# Editing a minibinder against Secreted in xylem 5

The starting design is a 63-residue minibinder that rests its first two helices against Secreted in xylem 5, a protein from Hypocreomycetidae. The target sequence shown may be just one domain of that protein.

Target: MRFQIAVAAVALISGAVADSHDYCACQQWSNGPVDHAATAKVAAKPCYGYVWGPSEHLASSKTDWFAHSPGPRKDGQYLQNMIKKWKIDGNDFNRRCRDAGAKDSTCFSCSNLQVNGDGKVQCNRG

Starting binder: SKQFEKIVELVRGIGKRSKDKGDSEEEKLEVLEILLDYIKKNYPVSEKELRFFAKLYLSVANQ

Here is the predicted structure of the unmutated complex.
Amino acid sequence: MRFQIAVAAVALISGAVADSHDYCACQQWSNGPVDHAATAKVAAKPCYGYVWGPSEHLASSKTDWFAHSPGPRKDGQYLQNMIKKWKIDGNDFNRRCRDAGAKDSTCFSCSNLQVNGDGKVQCNRG
Amino acid sequence: SKQFEKIVELVRGIGKRSKDKGDSEEEKLEVLEILLDYIKKNYPVSEKELRFFAKLYLSVANQ
Repeated sequence: MRFQIAVAAVALISGAVADSHDYCACQQWSNGPVDHAATAKVAAKPCYGYVWGPSEHLASSKTDWFAHSPGPRKDGQYLQNMIKKWKIDGNDFNRRCRDAGAKDSTCFSCSNLQVNGDGKVQCNRG
Repeated sequence: SKQFEKIVELVRGIGKRSKDKGDSEEEKLEVLEILLDYIKKNYPVSEKELRFFAKLYLSVANQ
């Protein structure tokens, strides 16, 4: 069995895939509400280059059946990379949230944000 | 000032990321444009200061 050799080769080939997202926020606990205070602390560190998204409030869009709805799982205000094409690395953002006092982080990607008449923002395409 | 120091930290941070990503000259100019536009919109800076920040970004990104 040459299992370990094949695993090493596959890992090297696939290791370039990053866990990258358009928008991220810190969470008070796993699957919990957005931790705005921690998210603001991450935003306040200038060297990260993370800035507030296009709206102060992104509304969650959830589906129980498929979990494939585009957009955030939790209501709240999210950060984006000021260099949009760079995205946000999910693992790096989680670490920064934990350094800021949060317990977890949540991210989503969205190519079509719609600002509704009530000022809420929803994601139409992930 | 504290504001100036924050902008320096931002510029150096973005520069380091461009360096680490291995951005081309064209990509660096794109990043620089976005960075300076952000600074101009969010901080009361002079044209002289913007030129300083542009040089700082390129210095870090080209290391």

Binder helix 1 runs from the target's P46, which it meets with K6, E9 and L10, past M82 (L10 and I14) to W86 (I14, R17 and K21). On binder helix 2, V31 touches the target's I83 and W86, I34 touches I83, L35 touches M82, and Y38 covers V51 and M82. Beside this largely hydrophobic patch, binder E30 forms a salt bridge with target K85.

Nothing here has been assayed: the structures and all effects on binding are model predictions. Each variant is built on the best design so far, called the reference, and compared with it. Edited positions always belong to the binder.

## E9K

Carrying E9K, the binder is predicted to bind like the reference. The glutamate on helix 1 lies against target P46, and so does the lysine. Reversing the charge makes little difference, which suggests that the proline uses only the side chain's hydrocarbon stem. E9 stays.

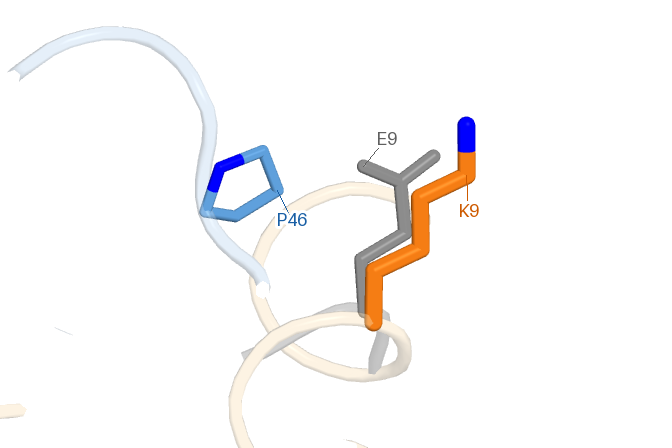
E9K beside target P46, with the old side chain in gray, the new one in orange and target residues in blue. Here and below, any dashes link polar atoms that lie close in one sampled model; the text follows the consensus of the predictions, so the two can differ.

## Y38K

The verdict on Y38K is a large predicted loss of binding. The tyrosine on helix 2 spans target V51, in a strand, and M82, in a loop; lysine reaches only M82. A thin, charged chain is probably a poor substitute for a broad ring over these nonpolar residues, and Y38 is kept.

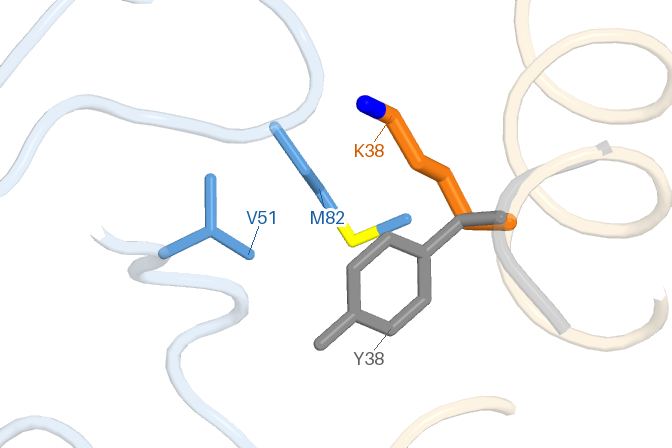
Y38K with target V51 and M82.

## E9R and Y38E

If E9R and Y38E are made together, the binder is expected to bind far worse. R9 still meets target P46, and E38 still touches V51 and M82, while binder I34 picks up M82 and I14 loses it. Given the lysine variants, I suspect the carboxylate on a hydrophobic surface more than the arginine, though the pair cannot be separated. Neither is kept.

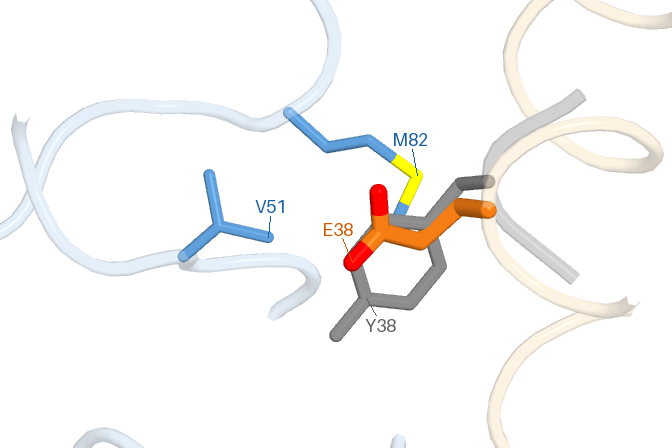
Y38E with target V51 and M82.

## L10F and E30M

With L10F and E30M, predicted binding falls far below the reference. L10 normally sits against target P46 and M82, and E30 pairs with K85, but the variant has no reliable docked position. The phenyl ring may crowd its site, and methionine cannot form a salt bridge; either could be responsible. Both are dropped.

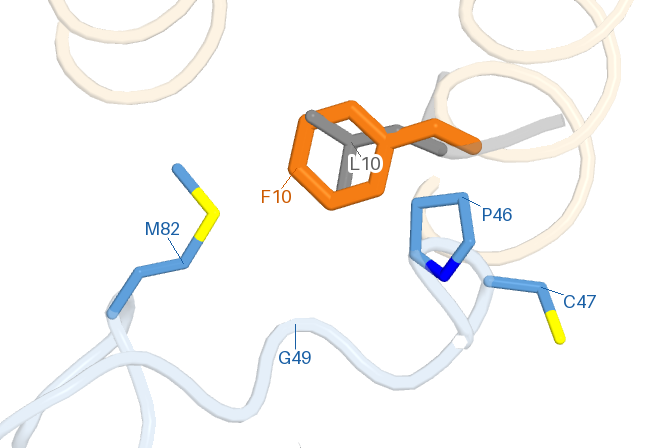
L10F among target P46, C47, G49 and M82.

## K21Q and I34F

K21Q with I34F comes out as strongly destabilizing for the modelled complex. In the reference, K21 leans on target W86 and I34 on I83. The variant cannot be placed with confidence, so there are no new contacts to read. An oversized ring at 34 is one possible cause, but the glutamine may also contribute, and neither edit is retained.

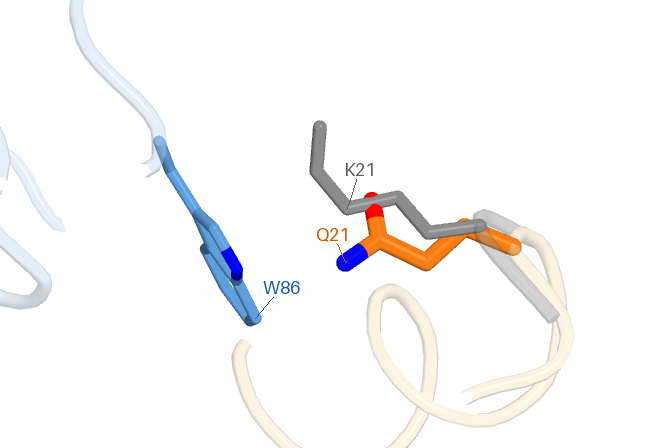
K21Q next to target W86.

## E9D and V31L

Make E9D and V31L, and the binder is predicted to bind much worse. The first edit shortens the side chain on target P46, and the second lengthens the one against I83 and W86. No trustworthy arrangement emerges. Leucine may not fit where the compact valine does, although aspartate is also less favorable in a helix. The reference stands.

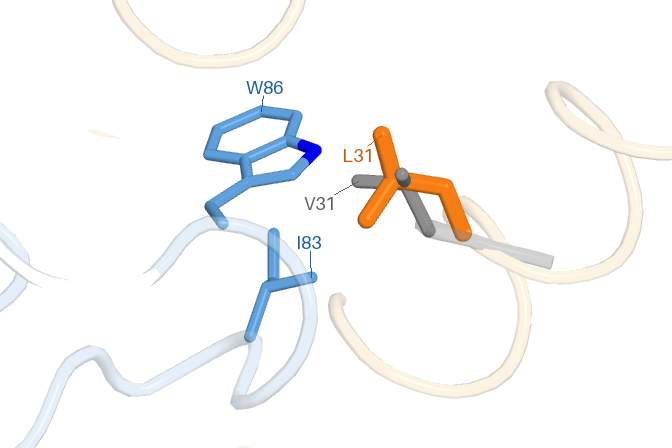
V31L with target I83 and W86.

## S18A

Carrying S18A, the binder matches the reference in predicted binding. The serine on helix 1 only grazes target W86, whereas alanine packs against it. A methyl group suits an indole ring, but this small addition apparently counts for little. S18 stays.

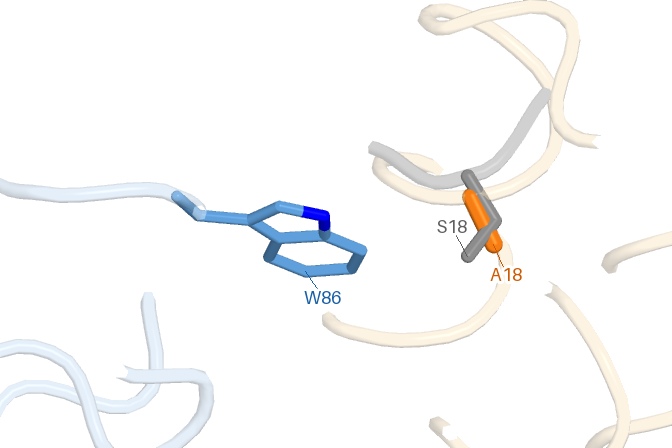
S18A beside target W86.

## K21Y

K21Y is computed to be neutral for binding. Tyrosine lies against target W86 as lysine does, exchanging a flexible cation for an aromatic ring. Both can interact well with tryptophan, which may explain the even trade. The edit is not taken up.

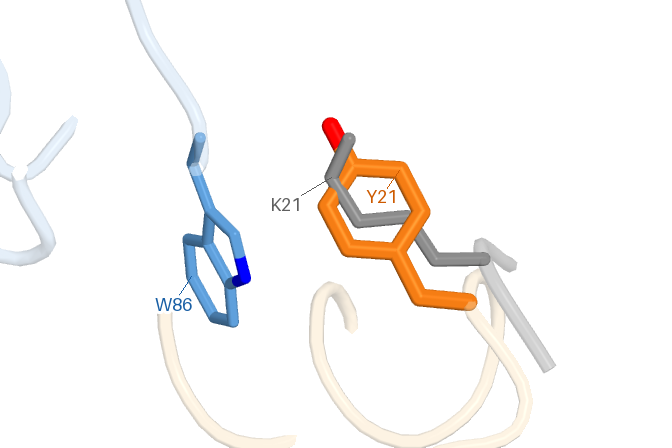
K21Y against target W86.

## K21R

If K21R is made, the binder is expected to bind better. Arginine keeps the contact with target W86, while binder I14 loses its contact with M82. The flat guanidinium group may cover the indole more effectively than lysine's tip, though the contacts alone do not explain the gain. K21R joins the reference.

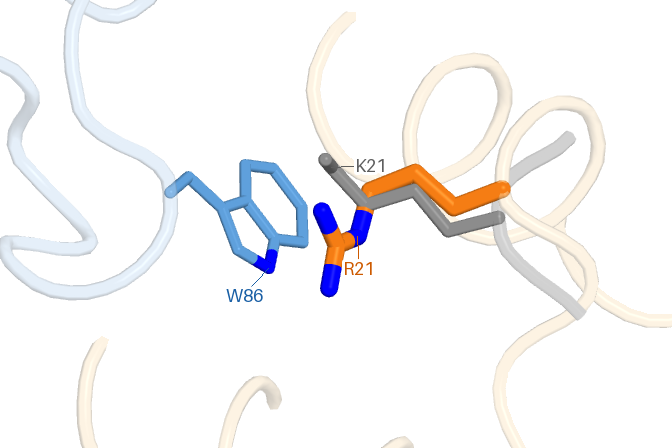
K21R against target W86.

## E30T

With E30T, the binder is predicted to bind worse than the reference. The glutamate's salt bridge to target K85 disappears, and the short, uncharged threonine finds no lasting partner. As a single edit, this is direct support for the value of glutamate here, probably through that ion pair. E30 stays.

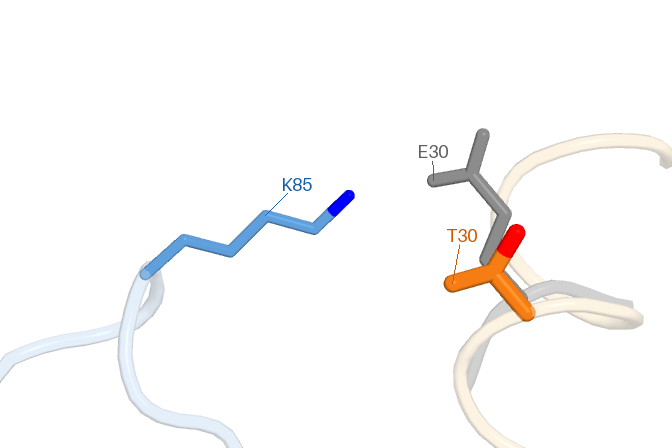
E30T near target K85.

## K6Y and R17Q

K6Y with R17Q is stabilizing for the predicted complex. Y6 takes over the lysine's contact with target P46, and aromatic rings often pack well on proline. Q17 touches W86 as arginine does, but also hydrogen-bonds to the backbone of target C47 and Y48. Those bonds are an attractive explanation, since an amide can satisfy exposed main-chain groups, but neither edit is tested alone. Both enter the reference.

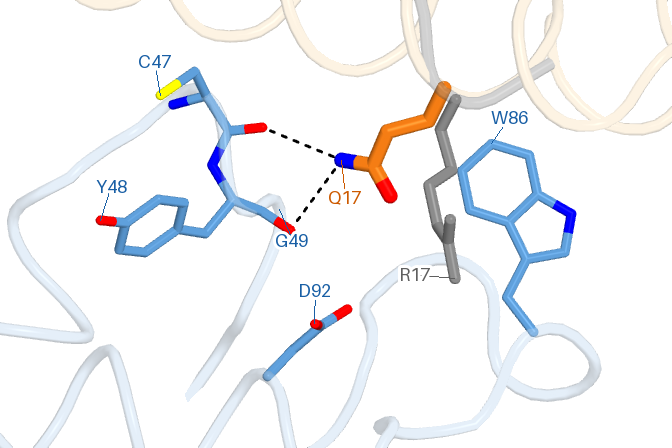
R17Q among target C47, Y48, G49, W86 and D92.

## Q17Y and L35F

Make Q17Y and L35F, and modelled binding becomes far worse. Y17 stays on target W86 but gives up the backbone hydrogen bonds to C47 and Y48. On helix 2, L35 only brushes M82 in the current reference, and phenylalanine packs against it. The added contact evidently cannot offset the lost bonds, or the ring brings strain of its own. Both edits are discarded.

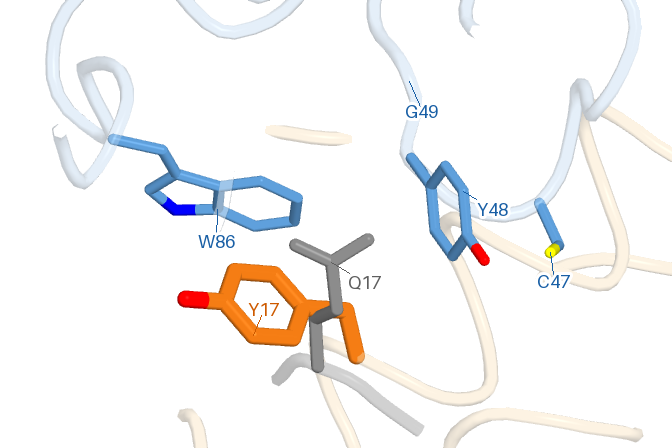
Q17Y with target C47, Y48, G49 and W86.

## E9I and E30M

Carrying E9I and E30M, the binder is predicted to bind far worse, and its position on the target becomes uncertain. Isoleucine puts a branched side chain where E9 meets target P46, and methionine removes the charge that pairs with K85. E30T makes the lost salt bridge a likely contributor, but the isoleucine could add to the damage. Neither is kept.

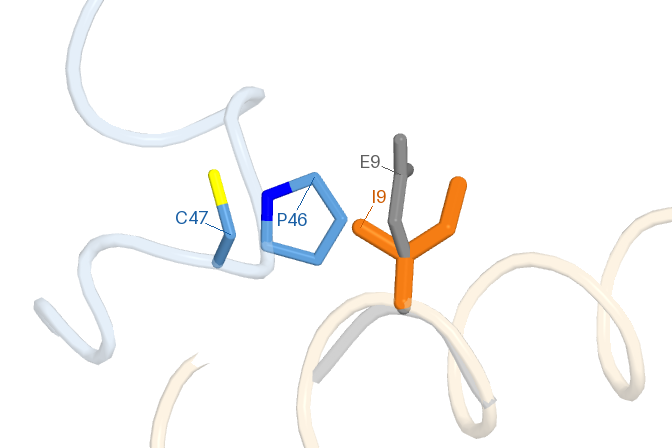
E9I near target P46 and C47, with the variant laid onto the earlier design's pose.

## E30M and V31F

The computed verdict on E30M with V31F is again strongly destabilizing. These neighbors on helix 2 normally engage target K85, and I83 and W86, respectively; the variant has no dependable binding mode. It plausibly combines a lost ion pair with too much bulk at 31. Every variant containing E30M has fared badly, though always with a second edit. The reference is unchanged.

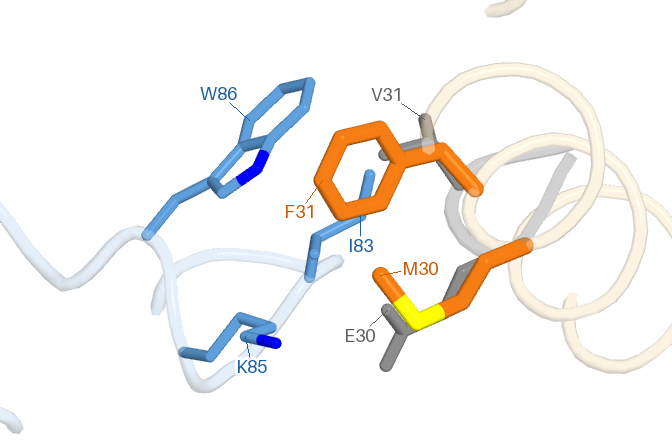
V31F and E30M with target I83, K85 and W86.

## L35N

If L35N is made, the binder is expected to bind much worse. The leucine has only a glancing contact with target M82, yet with asparagine the complex no longer settles convincingly. That contact hardly explains so large an effect. More likely, L35 supports the binder's own helical packing, which a polar residue with low helix propensity would disturb. L35 stays.

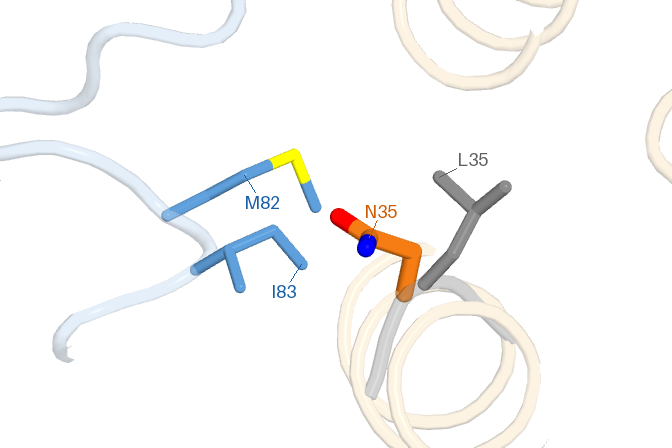
L35N near target M82 and I83, with the variant laid onto the earlier design's pose.

## E30Y and I34L

With E30Y and I34L, predicted binding is far weaker than the reference's. Y30 rests against target K85 but cannot form the salt bridge. I34 reaches both M82 and I83 in this reference, while leucine, the same size but differently branched, keeps only I83. Either loss could matter, and both edits are dropped.

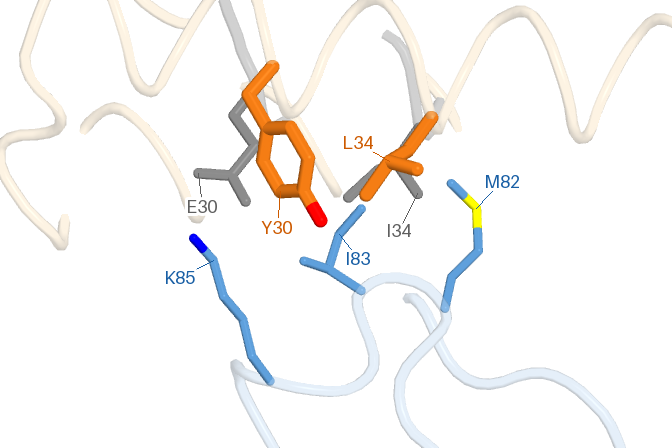
I34L and E30Y with target M82, I83 and K85.

## G13Y

G13Y is strongly destabilizing in the prediction. The glycine on helix 1 sits just within reach of target C47, and tyrosine spreads across C47, Y48 and G49. At the same time binder Q17, one turn along, loses its hydrogen bonds to the C47 and Y48 backbone. The ring seems to block the close approach that glycine allows, so more contact makes a poorer fit. G13 stays.

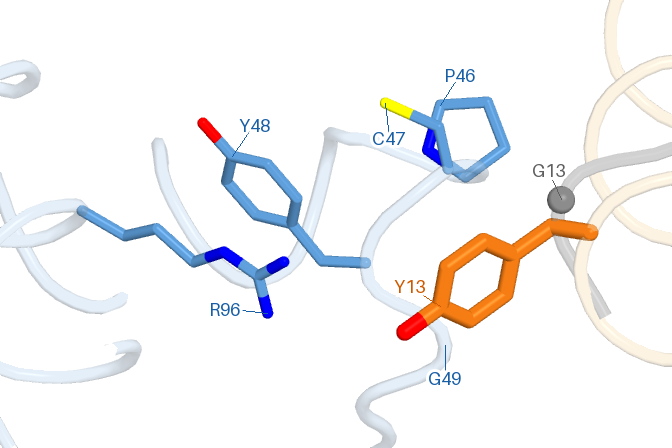
G13Y among target P46, C47, Y48, G49 and R96.

## R21M

Make R21M, and the binder is predicted to bind about equally well. Methionine remains on target W86, and binder S18 now packs there too, while Q17 loses its bond to C47 but keeps the one to Y48. Together with K21Y, this suggests that position 21 can cover the tryptophan without a positive charge. R21 is retained.

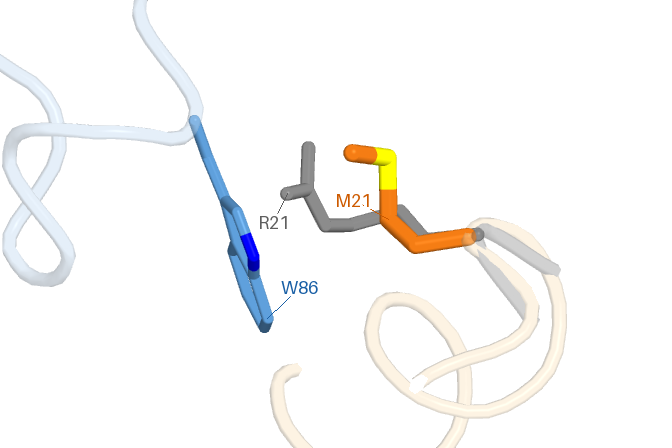
R21M against target W86, with the old binder laid onto the new pose.

## S18I and Y38V

Carrying S18I and Y38V, the binder is expected to bind worse. Isoleucine turns the serine's marginal touch on target W86 into packing, and binder E27 gains a salt bridge to K85. Valine, however, holds M82 without reaching V51. The missing ring is the likelier cause, in line with the other variants at 38, although S18I is not tested separately. Neither is carried forward.

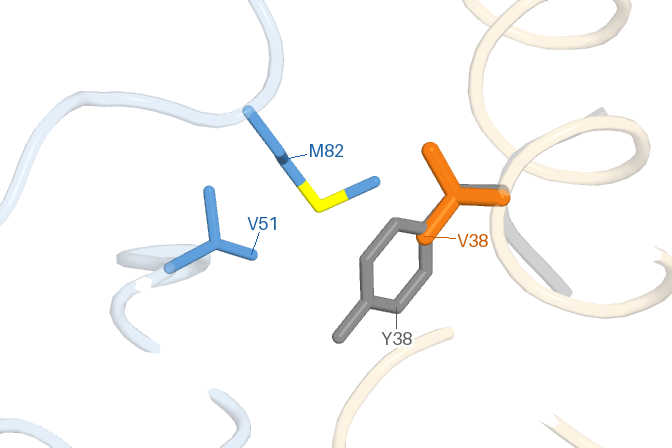
Y38V with target V51 and M82.

## The final design

The best design overall carries K6Y, R17Q and K21R, all on helix 1. It is predicted to bind better than the starting design, and its interface is modelled with confidence.

Final binder: SKQFEYIVELVRGIGKQSKDRGDSEEEKLEVLEILLDYIKKNYPVSEKELRFFAKLYLSVANQ

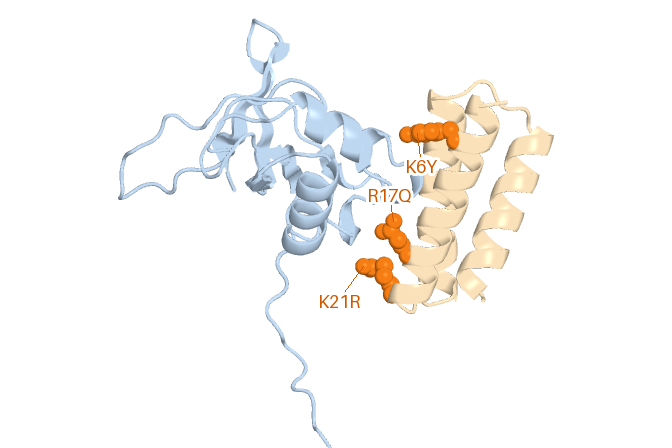
The whole final complex, with the target in pale blue, the binder in pale orange and the side chains that differ from the start as orange spheres.

## What this target wants

The predictions favor a closely fitted hydrophobic center over target M82, I83 and W86, supplied by binder L10, I14, V31 and I34, with Y38 extending it to V51. Position 38 appears to need a broad, uncharged ring. Replacements at 10, 31 and 34 all fare badly, though only in paired edits, so the existing aliphatic shapes are the safer choice. Leucine is favored at 35 despite its slight contact.

Around that center, the predictions favor glutamate at binder position 30 for target K85, and glutamine at 17 for the backbone of C47 and Y48, with glycine at 13 leaving it room. Glutamine's advantage is seen only together with Y6 on target P46. Over W86, arginine at 21 is preferred to lysine, and methionine does about as well as arginine. There is also some freedom at 9, which accepts lysine, and at 18, which accepts alanine.

The changes to avoid are charge at 38, loss of the acid at 30, a polar residue at 35, and bulk that adds contact at the expense of the hydrogen bonds to the target's backbone.